# Substitutions in a minibinder against a bacterial anti-sigma factor antagonist

Target, a bacterial anti-sigma factor antagonist: MQSLRRALGLPSVVGCRSVSLDVQTRQTEAGVTVVVPSGRLDVAGAPALKEAIGDAVKNGPPRLVIDLEGVSFVDSTGLGSVIAALKLVRGSRGDLRLAAPNQQVRVVLELTTLDRVFAYYPTVEDALTDF

Starting binder: SPSDKEFVKYFKEVFSDVLEIIKEGKKKGISKEEARKRLKKKAGDNPPIVKLMLDVFDVLWDVL

Modelled complex:
Amino acid sequence: MQSLRRALGLPSVVGCRSVSLDVQTRQTEAGVTVVVPSGRLDVAGAPALKEAIGDAVKNGPPRLVIDLEGVSFVDSTGLGSVIAALKLVRGSRGDLRLAAPNQQVRVVLELTTLDRVFAYYPTVEDALTDF
Amino acid sequence: SPSDKEFVKYFKEVFSDVLEIIKEGKKKGISKEEARKRLKKKAGDNPPIVKLMLDVFDVLWDVL
């Protein structure tokens, strides 16, 4: 795990409480839920994202945007949680879009070929267009 | 930095194996489950990366 985190350009987990993830949500007038994680998508943050996605699918239309602007890093566990979110939303006959990934996150999507799986956009506004 | 270059090289190698397994599996007409088993056997002994490879395989198989 540690060597993989270094290979991904992600920080090592050193028992620091600052690895938590804050997740906010809002719903647009069109019924799209915008999920706004802030911090790191890693082993500590993945459960909060999973809970927010599950709640959004249960409580509204399964049309979701994850706003990645506040996400500084994604490790393998965090990436797995985003894949699980996609599976859940598509299983509910919906769709999931990503917005505002930083350069490191975009590189990770390309290297994993997940850029063929996820629709991602420079801004939340772009991600909401025709959704 | 040298670690960024090593990261890119390593990750490209790992996920080229995922793409190769999908390509070969579909060419041979084997099931998703059988191709997945072959990928798991080919993956190394790093549990987080193996899990990620399988997760990526699962969603890429349906797209490619």
């Amino acid at each position: 795990m540690q060597s993989l985190r270094r290979a991904l350009g992600l920080p090592s987990v050193v028992g620091c409480r600052s690895v938590s993830l804050d997740v906010q949500t809002r719903q647009t007038e069109a019924g799209v839920t915008v999920v706004v994680p802030s911090g790191r998508l890693d082993v500590a943050g993945a459960p909060a994202l999973k809970e927010a996605i599950g709640d959004a699918v249960k409580n509204g239309p399964p049309r979701l945007v994850i706003d990645l602007e506040g996400v500084s890093f994604v490790d393998s566990t965090g990436l797995g949680s985003v894949i699980a979110a996609l599976k859940l939303v598509r299983g509910s006959r919906g769709d999931l879009r990503l917005a505002a990934p930083n350069q490191q996150v975009r590189v990770v999507l390309e290297l994993t070929t997940l850029d063929r799986v996820f629709a991602y956009y420079p801004t939340v506004e772009d991600a909401l267009t025709d959704f | 930095s040298p670690s960024d270059k090593e990261f890119v090289k390593y990750f490209k190698e790992v996920f080229s194996d995922v793409l190769e397994i999908i390509k070969e599996g579909k060419k041979k007409g084997i099931s998703k489950e059988e191709a997945r088993k072959r990928l798991k056997k080919k993956a190394g002994d790093n549990p987080p990366i193996v899990k990620l490879m399988l997760d990526v395989f699962d969603v890429l198989w349906d797209v490619l």

Every structure and outcome here was computed by prediction, and none was measured in an assay.

## V8L and F15G

In the binder's first helix, V8 lay against target L111 and F15 against target T112. With V8L and F15G, the binder ended up with far better predicted binding, and became the running best.

L8 kept the L111 contact, while G15 only grazed target L111, T112 and T113. Binder F7, Y10 and F11 gained contacts with target F73, S76 and D75, respectively. Removing the bulky ring may have let the helix settle closer, although the longer leucine could also have contributed.

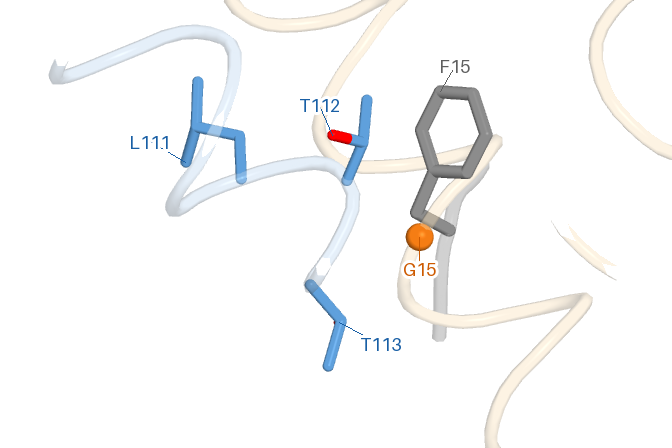
F15G beside target L111, T112 and T113, with the old side chain gray, the new one orange and target residues blue. The close-ups each come from a single predicted structure, whose polar contacts are dashed; some don't hold up in repeat predictions, and the text doesn't count them.

## D4M and L19K

Binder D4 had no stable target contact, and L19 just brushed target T113. Once D4M and L19K were made, predicted recognition of the target improved, and both were carried forward.

K19 rested against T113, M4 made no lasting contact, and binder V63 lost target V117. Lysine's long chain and polar tip plausibly suited the threonine, but its effect was not isolated.

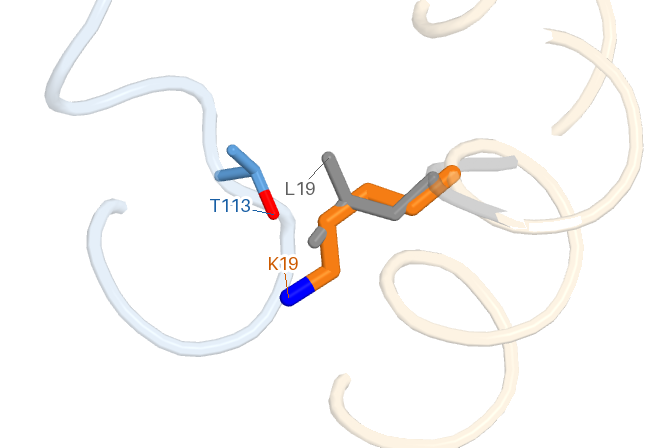
L19K beside target T113.

## S3P and L52M

Binder S3, near the N-terminus, was free of the target, while L52 in the third helix met target S76 and L79. With S3P and L52M, the running best remained the better predicted binder.

P3 stayed free and M52 kept both partners. Binder M4 reached target Q104 and F7 reached V74, but F11 lost target L111. That lost hydrophobic contact may have mattered.

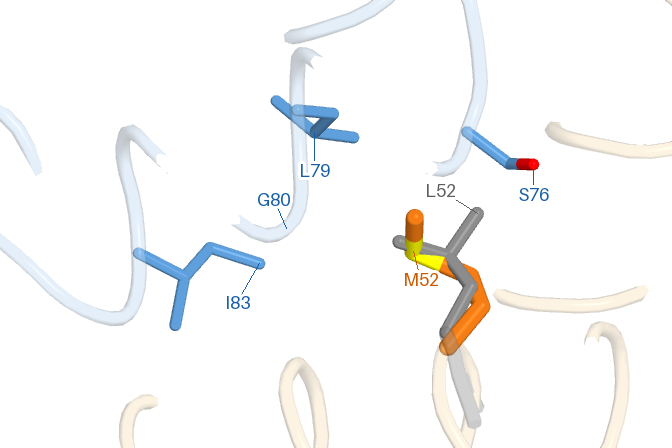
L52M with target S76, L79, G80 and I83.

## L8G and V56E

Binder L8 pressed against target V107 and L111, and V56 against target L114. The short version for L8G and V56E was a large predicted loss of binding.

No reliable bound arrangement emerged. Glycine removed a hydrophobic side chain and glutamate brought charge to a nonpolar patch, so either could have been responsible.

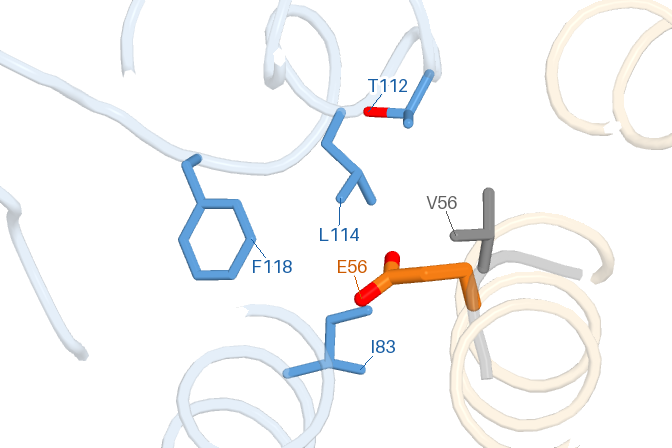
V56E laid onto the earlier design's pose, with target I83, T112, L114 and F118.

## K19S and D58G

Binder K19 contacted target T113, and D58 formed a salt bridge with target K87. Following K19S and D58G, predicted affinity fell far below that of the running best.

S19 scarcely reached T113, G58 made no stable contact, and the binder shifted, with L8 leaving target V107. Losing the salt bridge was a likely cause, as were the shorter reach of serine and glycine's tendency to loosen a helix.

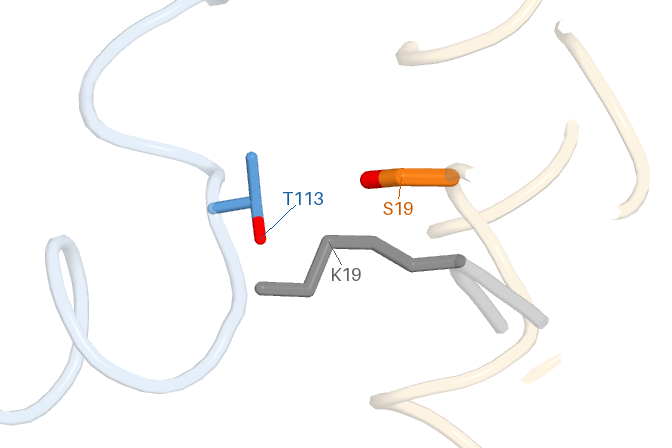
K19S beside target T113.

## L8K, F11Q, K12H and D55S

Binder L8 and K12 flanked target L111, while F11 spread across target D75, S76, L79, V108, L111 and T112. Binder D55 touched target I83. The computed verdict on L8K, F11Q, K12H and D55S was a large loss.

The binder docked differently, with K8, Q11 and H12 all disengaged and S55 against target Q104. Making the first helix's hydrophobic face polar probably removed its hold on the target.

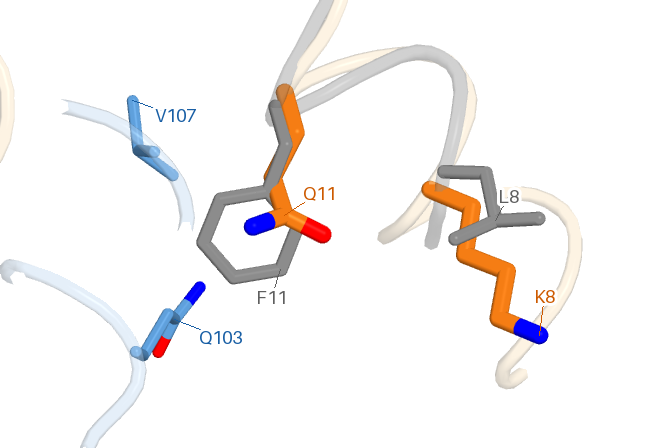
F11Q and L8K with target Q103 and V107, the old binder laid onto the new pose.

## F11I and G15K

Binder F11 covered the broad patch between target D75 and T112, while G15 skimmed target L111 to T113. With F11I and G15K, the binder ended up binding far worse in the prediction.

I11 retained only L111 and T112, and K15 lay against the same pair. Binder L8 lost target V107, and K19 lost T113. The lysine may have propped the helix away, though the smaller residue at 11 could not be excluded here.

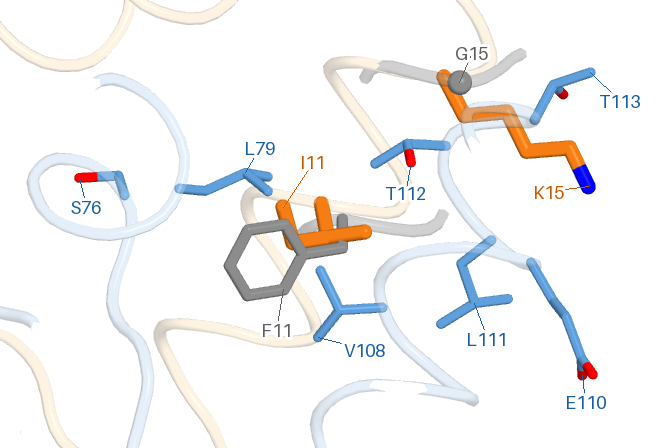
F11I and G15K with target S76, L79, V108 and E110 to T113.

## K12I and G15T

Binder K12 leaned on target L111, and G15 lay close to target L111 to T113. When K12I and G15T were made, predicted recognition deteriorated.

The binder shifted, placing I12 on target V108 and T112, and T15 on T112. Binder L8 traded target V107 and L111 for D75 and L79. The two β-branched side chains may have fitted poorly where the helix passed close to the target.

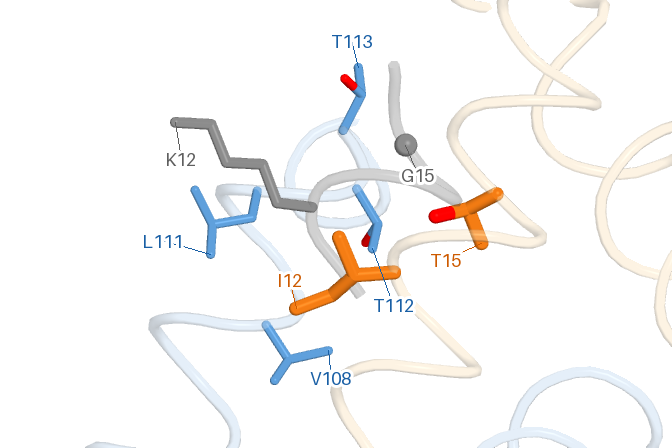
K12I and G15T with target V108, L111, T112 and T113.

## Y10F, G15D, L52V and L60F

Binder Y10 touched target S76, G15 bordered T112, L52 met S76 and L79, and L60 met T113 and V117. With Y10F, G15D, L52V and L60F, the running best was predicted to be much the better binder.

The mutant had no dependable docked structure. A charge at the tight position 15 and a bulky ring at 60 were plausible culprits, but the substitutions could not be separated.

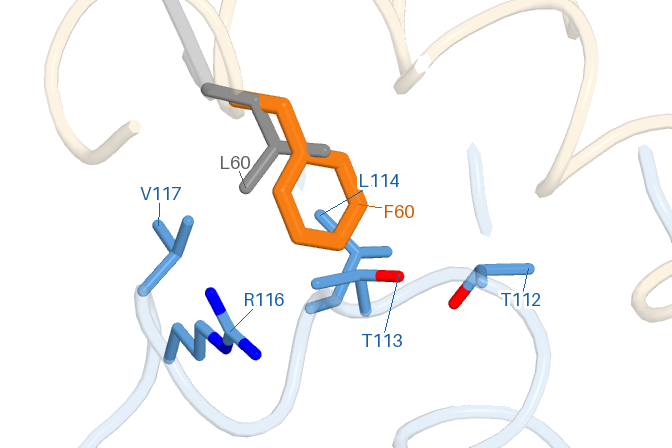
L60F laid onto the earlier design's pose, with target T112, T113, L114, R116 and V117.

## F7H and V56K

Binder F7 sat on target F73 and D75, and V56 on target L114. In short, F7H and V56K were expected to make binding far worse.

No convincing complex was obtained. Both charges had now accompanied a collapse at position 56, suggesting a need for a nonpolar residue, although neither was tested alone.

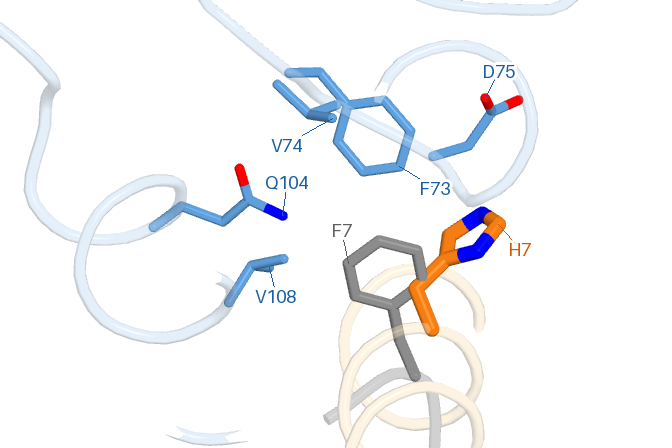
F7H with target F73, V74, D75, Q104 and V108.

## K5S, F11I, P48G and V56M

Binder K5 had no lasting contact, and P48 grazed target S76. Binder F11 covered its broad patch, and V56 touched target L114. Following K5S, F11I, P48G and V56M, predicted affinity increased, and this mutant became the running best.

S5 and G48 stayed off the target, I11 contacted target L79, and M56 contacted T112. Binder M4 gained target F73 and Q104, while F7 left F73 and gained S76. Flexible, nonpolar methionine may have fitted well at 56, though no single substitution could be credited. Isoleucine was acceptable at 11 in this setting, which cast more suspicion on G15K in the earlier pairing.

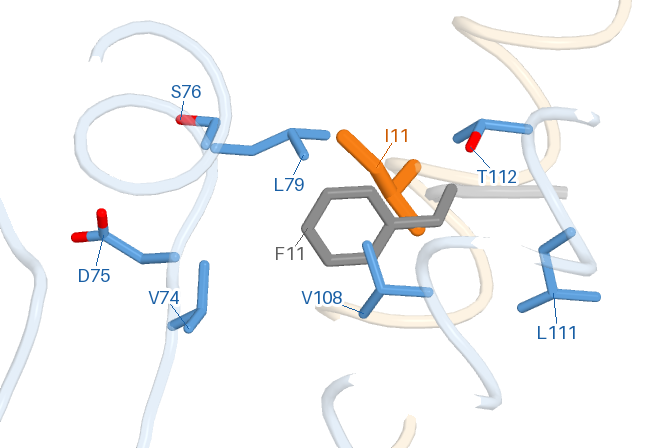
F11I with target V74, D75, S76, L79, V108, L111 and T112.

## K12M and L52V

Binder K12 rested on target L111, and L52 on target S76 and L79. The computed verdict on K12M and L52V was a loss.

M12 preserved the L111 contact, but V52 lost L79 and only brushed target S76 and G80. Valine was probably too short to fill the site.

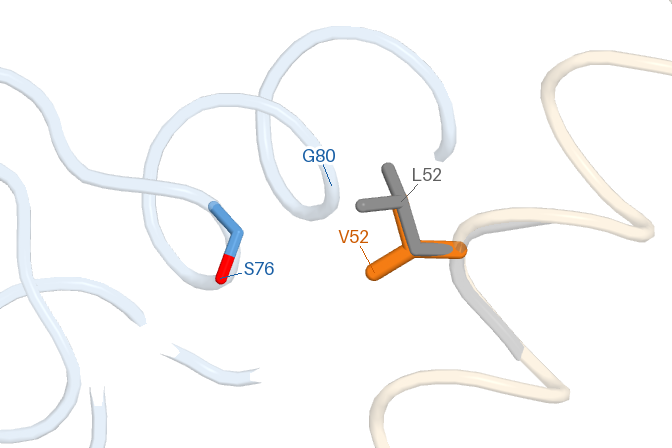
L52V with target S76 and G80, the old binder laid onto the new pose.

## S16L and G25A

Neither S16 nor G25, both in the binder's first helix, engaged the target. With S16L and G25A, predicted binding ended up about as before, and the running best was kept.

Binder I11 gained target T112, but both new side chains stayed clear of the target, which probably explained the lack of effect.

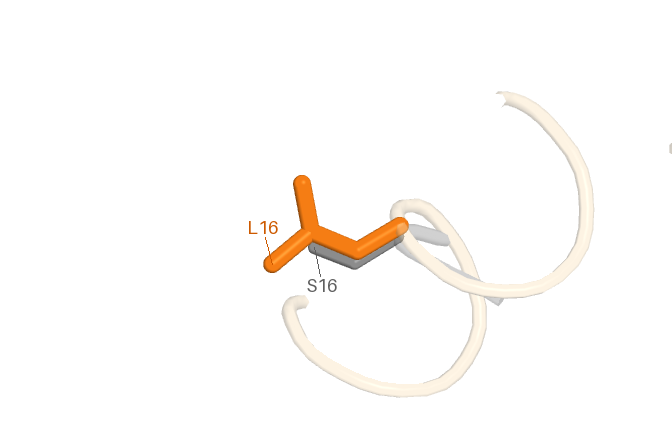
S16L, with no target residue close enough to be drawn.

## S3P, F7E, L52M and V63Y

Binder S3 was free, F7 touched target V74, D75, S76 and V108, L52 met S76 and L79, and V63 met R116 and V117. When S3P, F7E, L52M and V63Y were made, predicted recognition continued essentially unaltered, and none was retained.

E7 hydrogen-bonded to target S76 but lay near the like charge of D75. M52 moved to target G80, and Y63 kept both partners while adding a backbone hydrogen bond to R116. Gains and penalties may have cancelled. The earlier loss with S3P and L52M did not recur in this setting.

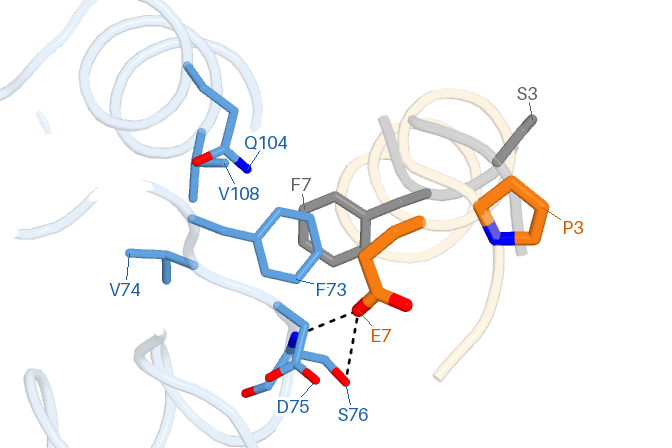
F7E and S3P with target F73 to S76, Q104 and V108.

## M4E, E6A, L52M and V63K

Binder M4 touched target F73 and Q104, E6 was free, L52 met S76 and L79, and V63 met R116 and V117. With M4E, E6A, L52M and V63K, the running best was roughly matched in predicted binding and stayed in place.

E4 barely reached Q104, M52 exchanged L79 for G80, and K63 lost V117 but made a backbone hydrogen bond to R116. Binder M56 gained target I83 and L114. Positions 4 and 63 probably lay peripherally enough to accept charge.

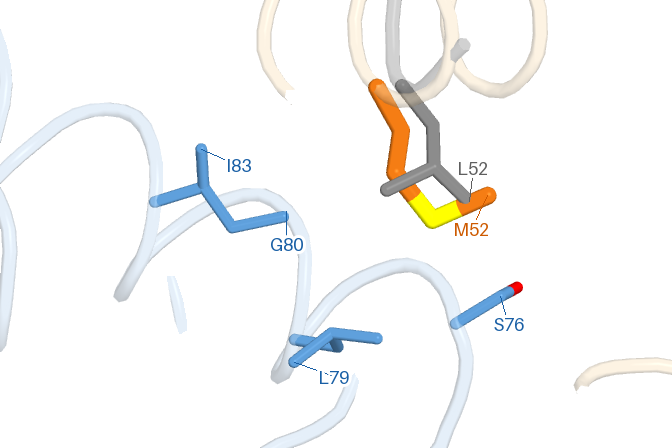
L52M with target S76, L79, G80 and I83.

## L39V and L52M

Binder L39, in the second helix, was away from the target, while L52 contacted target S76 and L79. The short version for L39V and L52M was no real predicted change, and neither was kept.

V39 remained out of contact. M52 again lay on target S76 and G80, and binder M56 again gained target I83 and L114, perhaps offsetting the loss of L79.

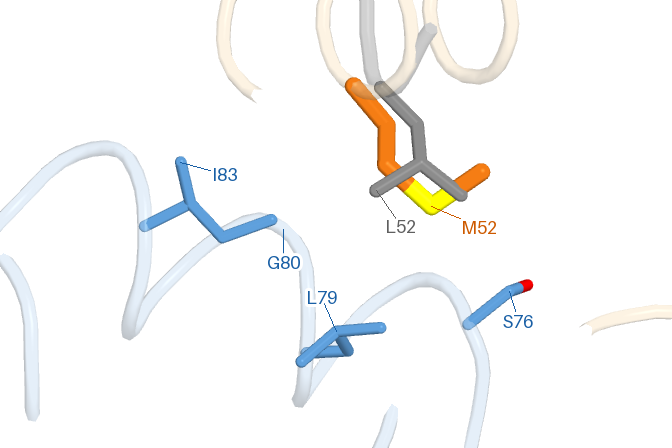
L52M beside target S76, L79, G80 and I83.

## M4G, G15Y, V59N and L60N

Binder M4 touched target F73 and Q104, and G15 grazed T112. Binder V59 contacted target I83, K87 and V117, and L60 contacted T113, L114 and V117. Following M4G, G15Y, V59N and L60N, predicted affinity dropped sharply.

No trustworthy binding mode remained. The asparagines probably suited the hydrophobic patch poorly, and tyrosine may have crowded position 15.

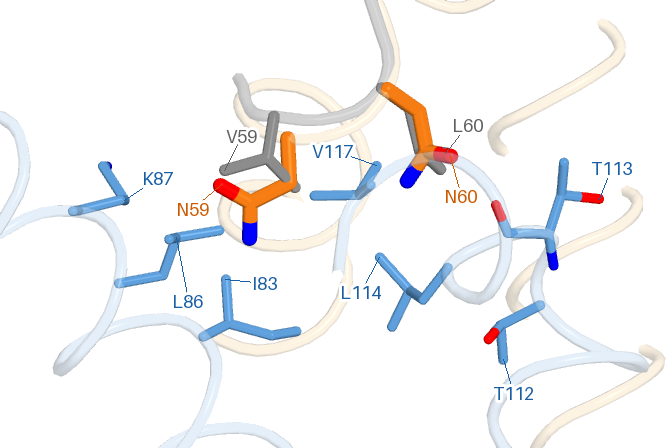
V59N and L60N laid onto the earlier design's pose, with target I83, L86, K87, T112 to L114 and V117.

## F7A and K19R

Binder F7 lay against target V74, D75, S76 and V108, and K19 hydrogen-bonded to target T113. The computed verdict on F7A and K19R was neutral, leaving the running best unchanged.

A7 touched target F73 and D75. R19 kept the T113 bond and added one to the backbone of target L111, while binder I11 lost target L79. The ring at 7 was either dispensable or compensated for by new contacts.

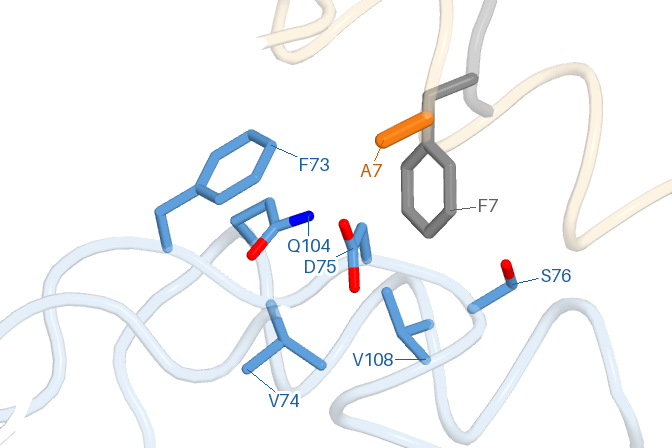
F7A with target F73 to S76, Q104 and V108.

## K51T and L64M

Binder K51 skimmed target A84, and the terminal L64 skimmed target T113 and R116. With K51T and L64M, the binder was predicted to bind about as well as before, and neither was carried forward.

Neither new residue held a contact, suggesting that the original ones had contributed little.

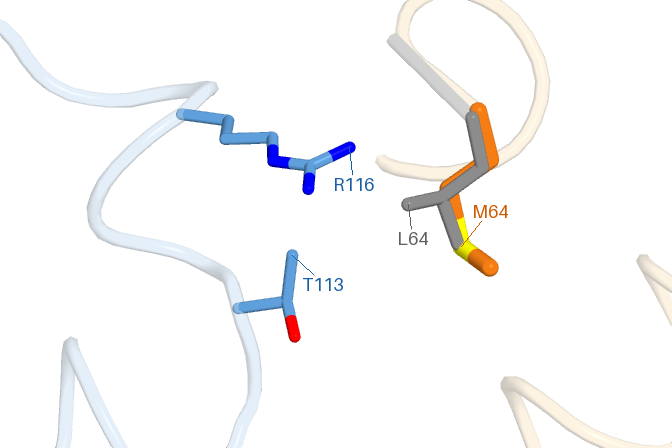
L64M with target T113 and R116.

## The final design

The best design overall carried D4M, K5S, V8L, F11I, F15G, L19K, P48G and V56M. It was predicted to bind far better than the starting binder, with a confidently modelled interface.

Final binder: SPSMSEFLKYIKEVGSDVKEIIKEGKKKGISKEEARKRLKKKAGDNPGIVKLMLDMFDVLWDVL

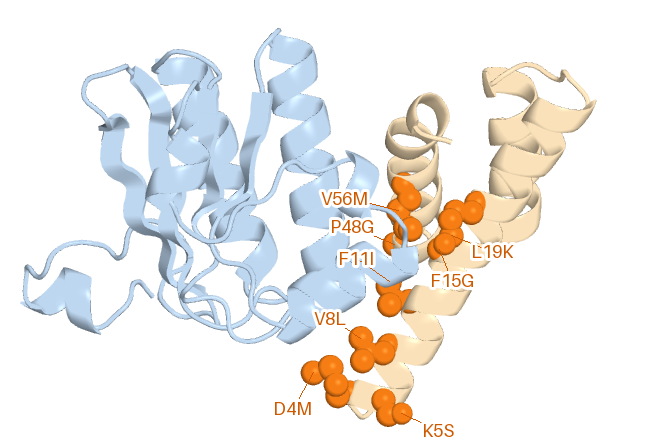
The whole final complex, with the target pale blue, the binder pale orange and side chains that differ from the start as orange spheres.

## What the target wants from a binder

The predictions favored two binder helices with nonpolar faces, although most substitutions were tested only in combination. In the first helix, they favored leucine at 8 against target V107 and L111, and phenylalanine or isoleucine at 11 near target L79. Glycine suited position 15, since every mutant that restored a side chain there fared worse. Lysine or arginine at 19 could hydrogen-bond to target T113.

In the third helix, the predictions favored leucine or methionine at 52, methionine at 56, and the hydrophobic V59 and L60 against target I83, L114 and V117. They also favored keeping D55 and D58, which formed salt bridges with target K87 in the final design.

Binder positions 4, 7 and 63 tolerated varied chemistry, and substitutions at 16, 25, 39, 51 and 64 made little difference. The predictions argued against bulk at 15, shortening 52 to valine, removing the acid at 58, and placing polar or charged residues at 8, 11, 56, 59 or 60.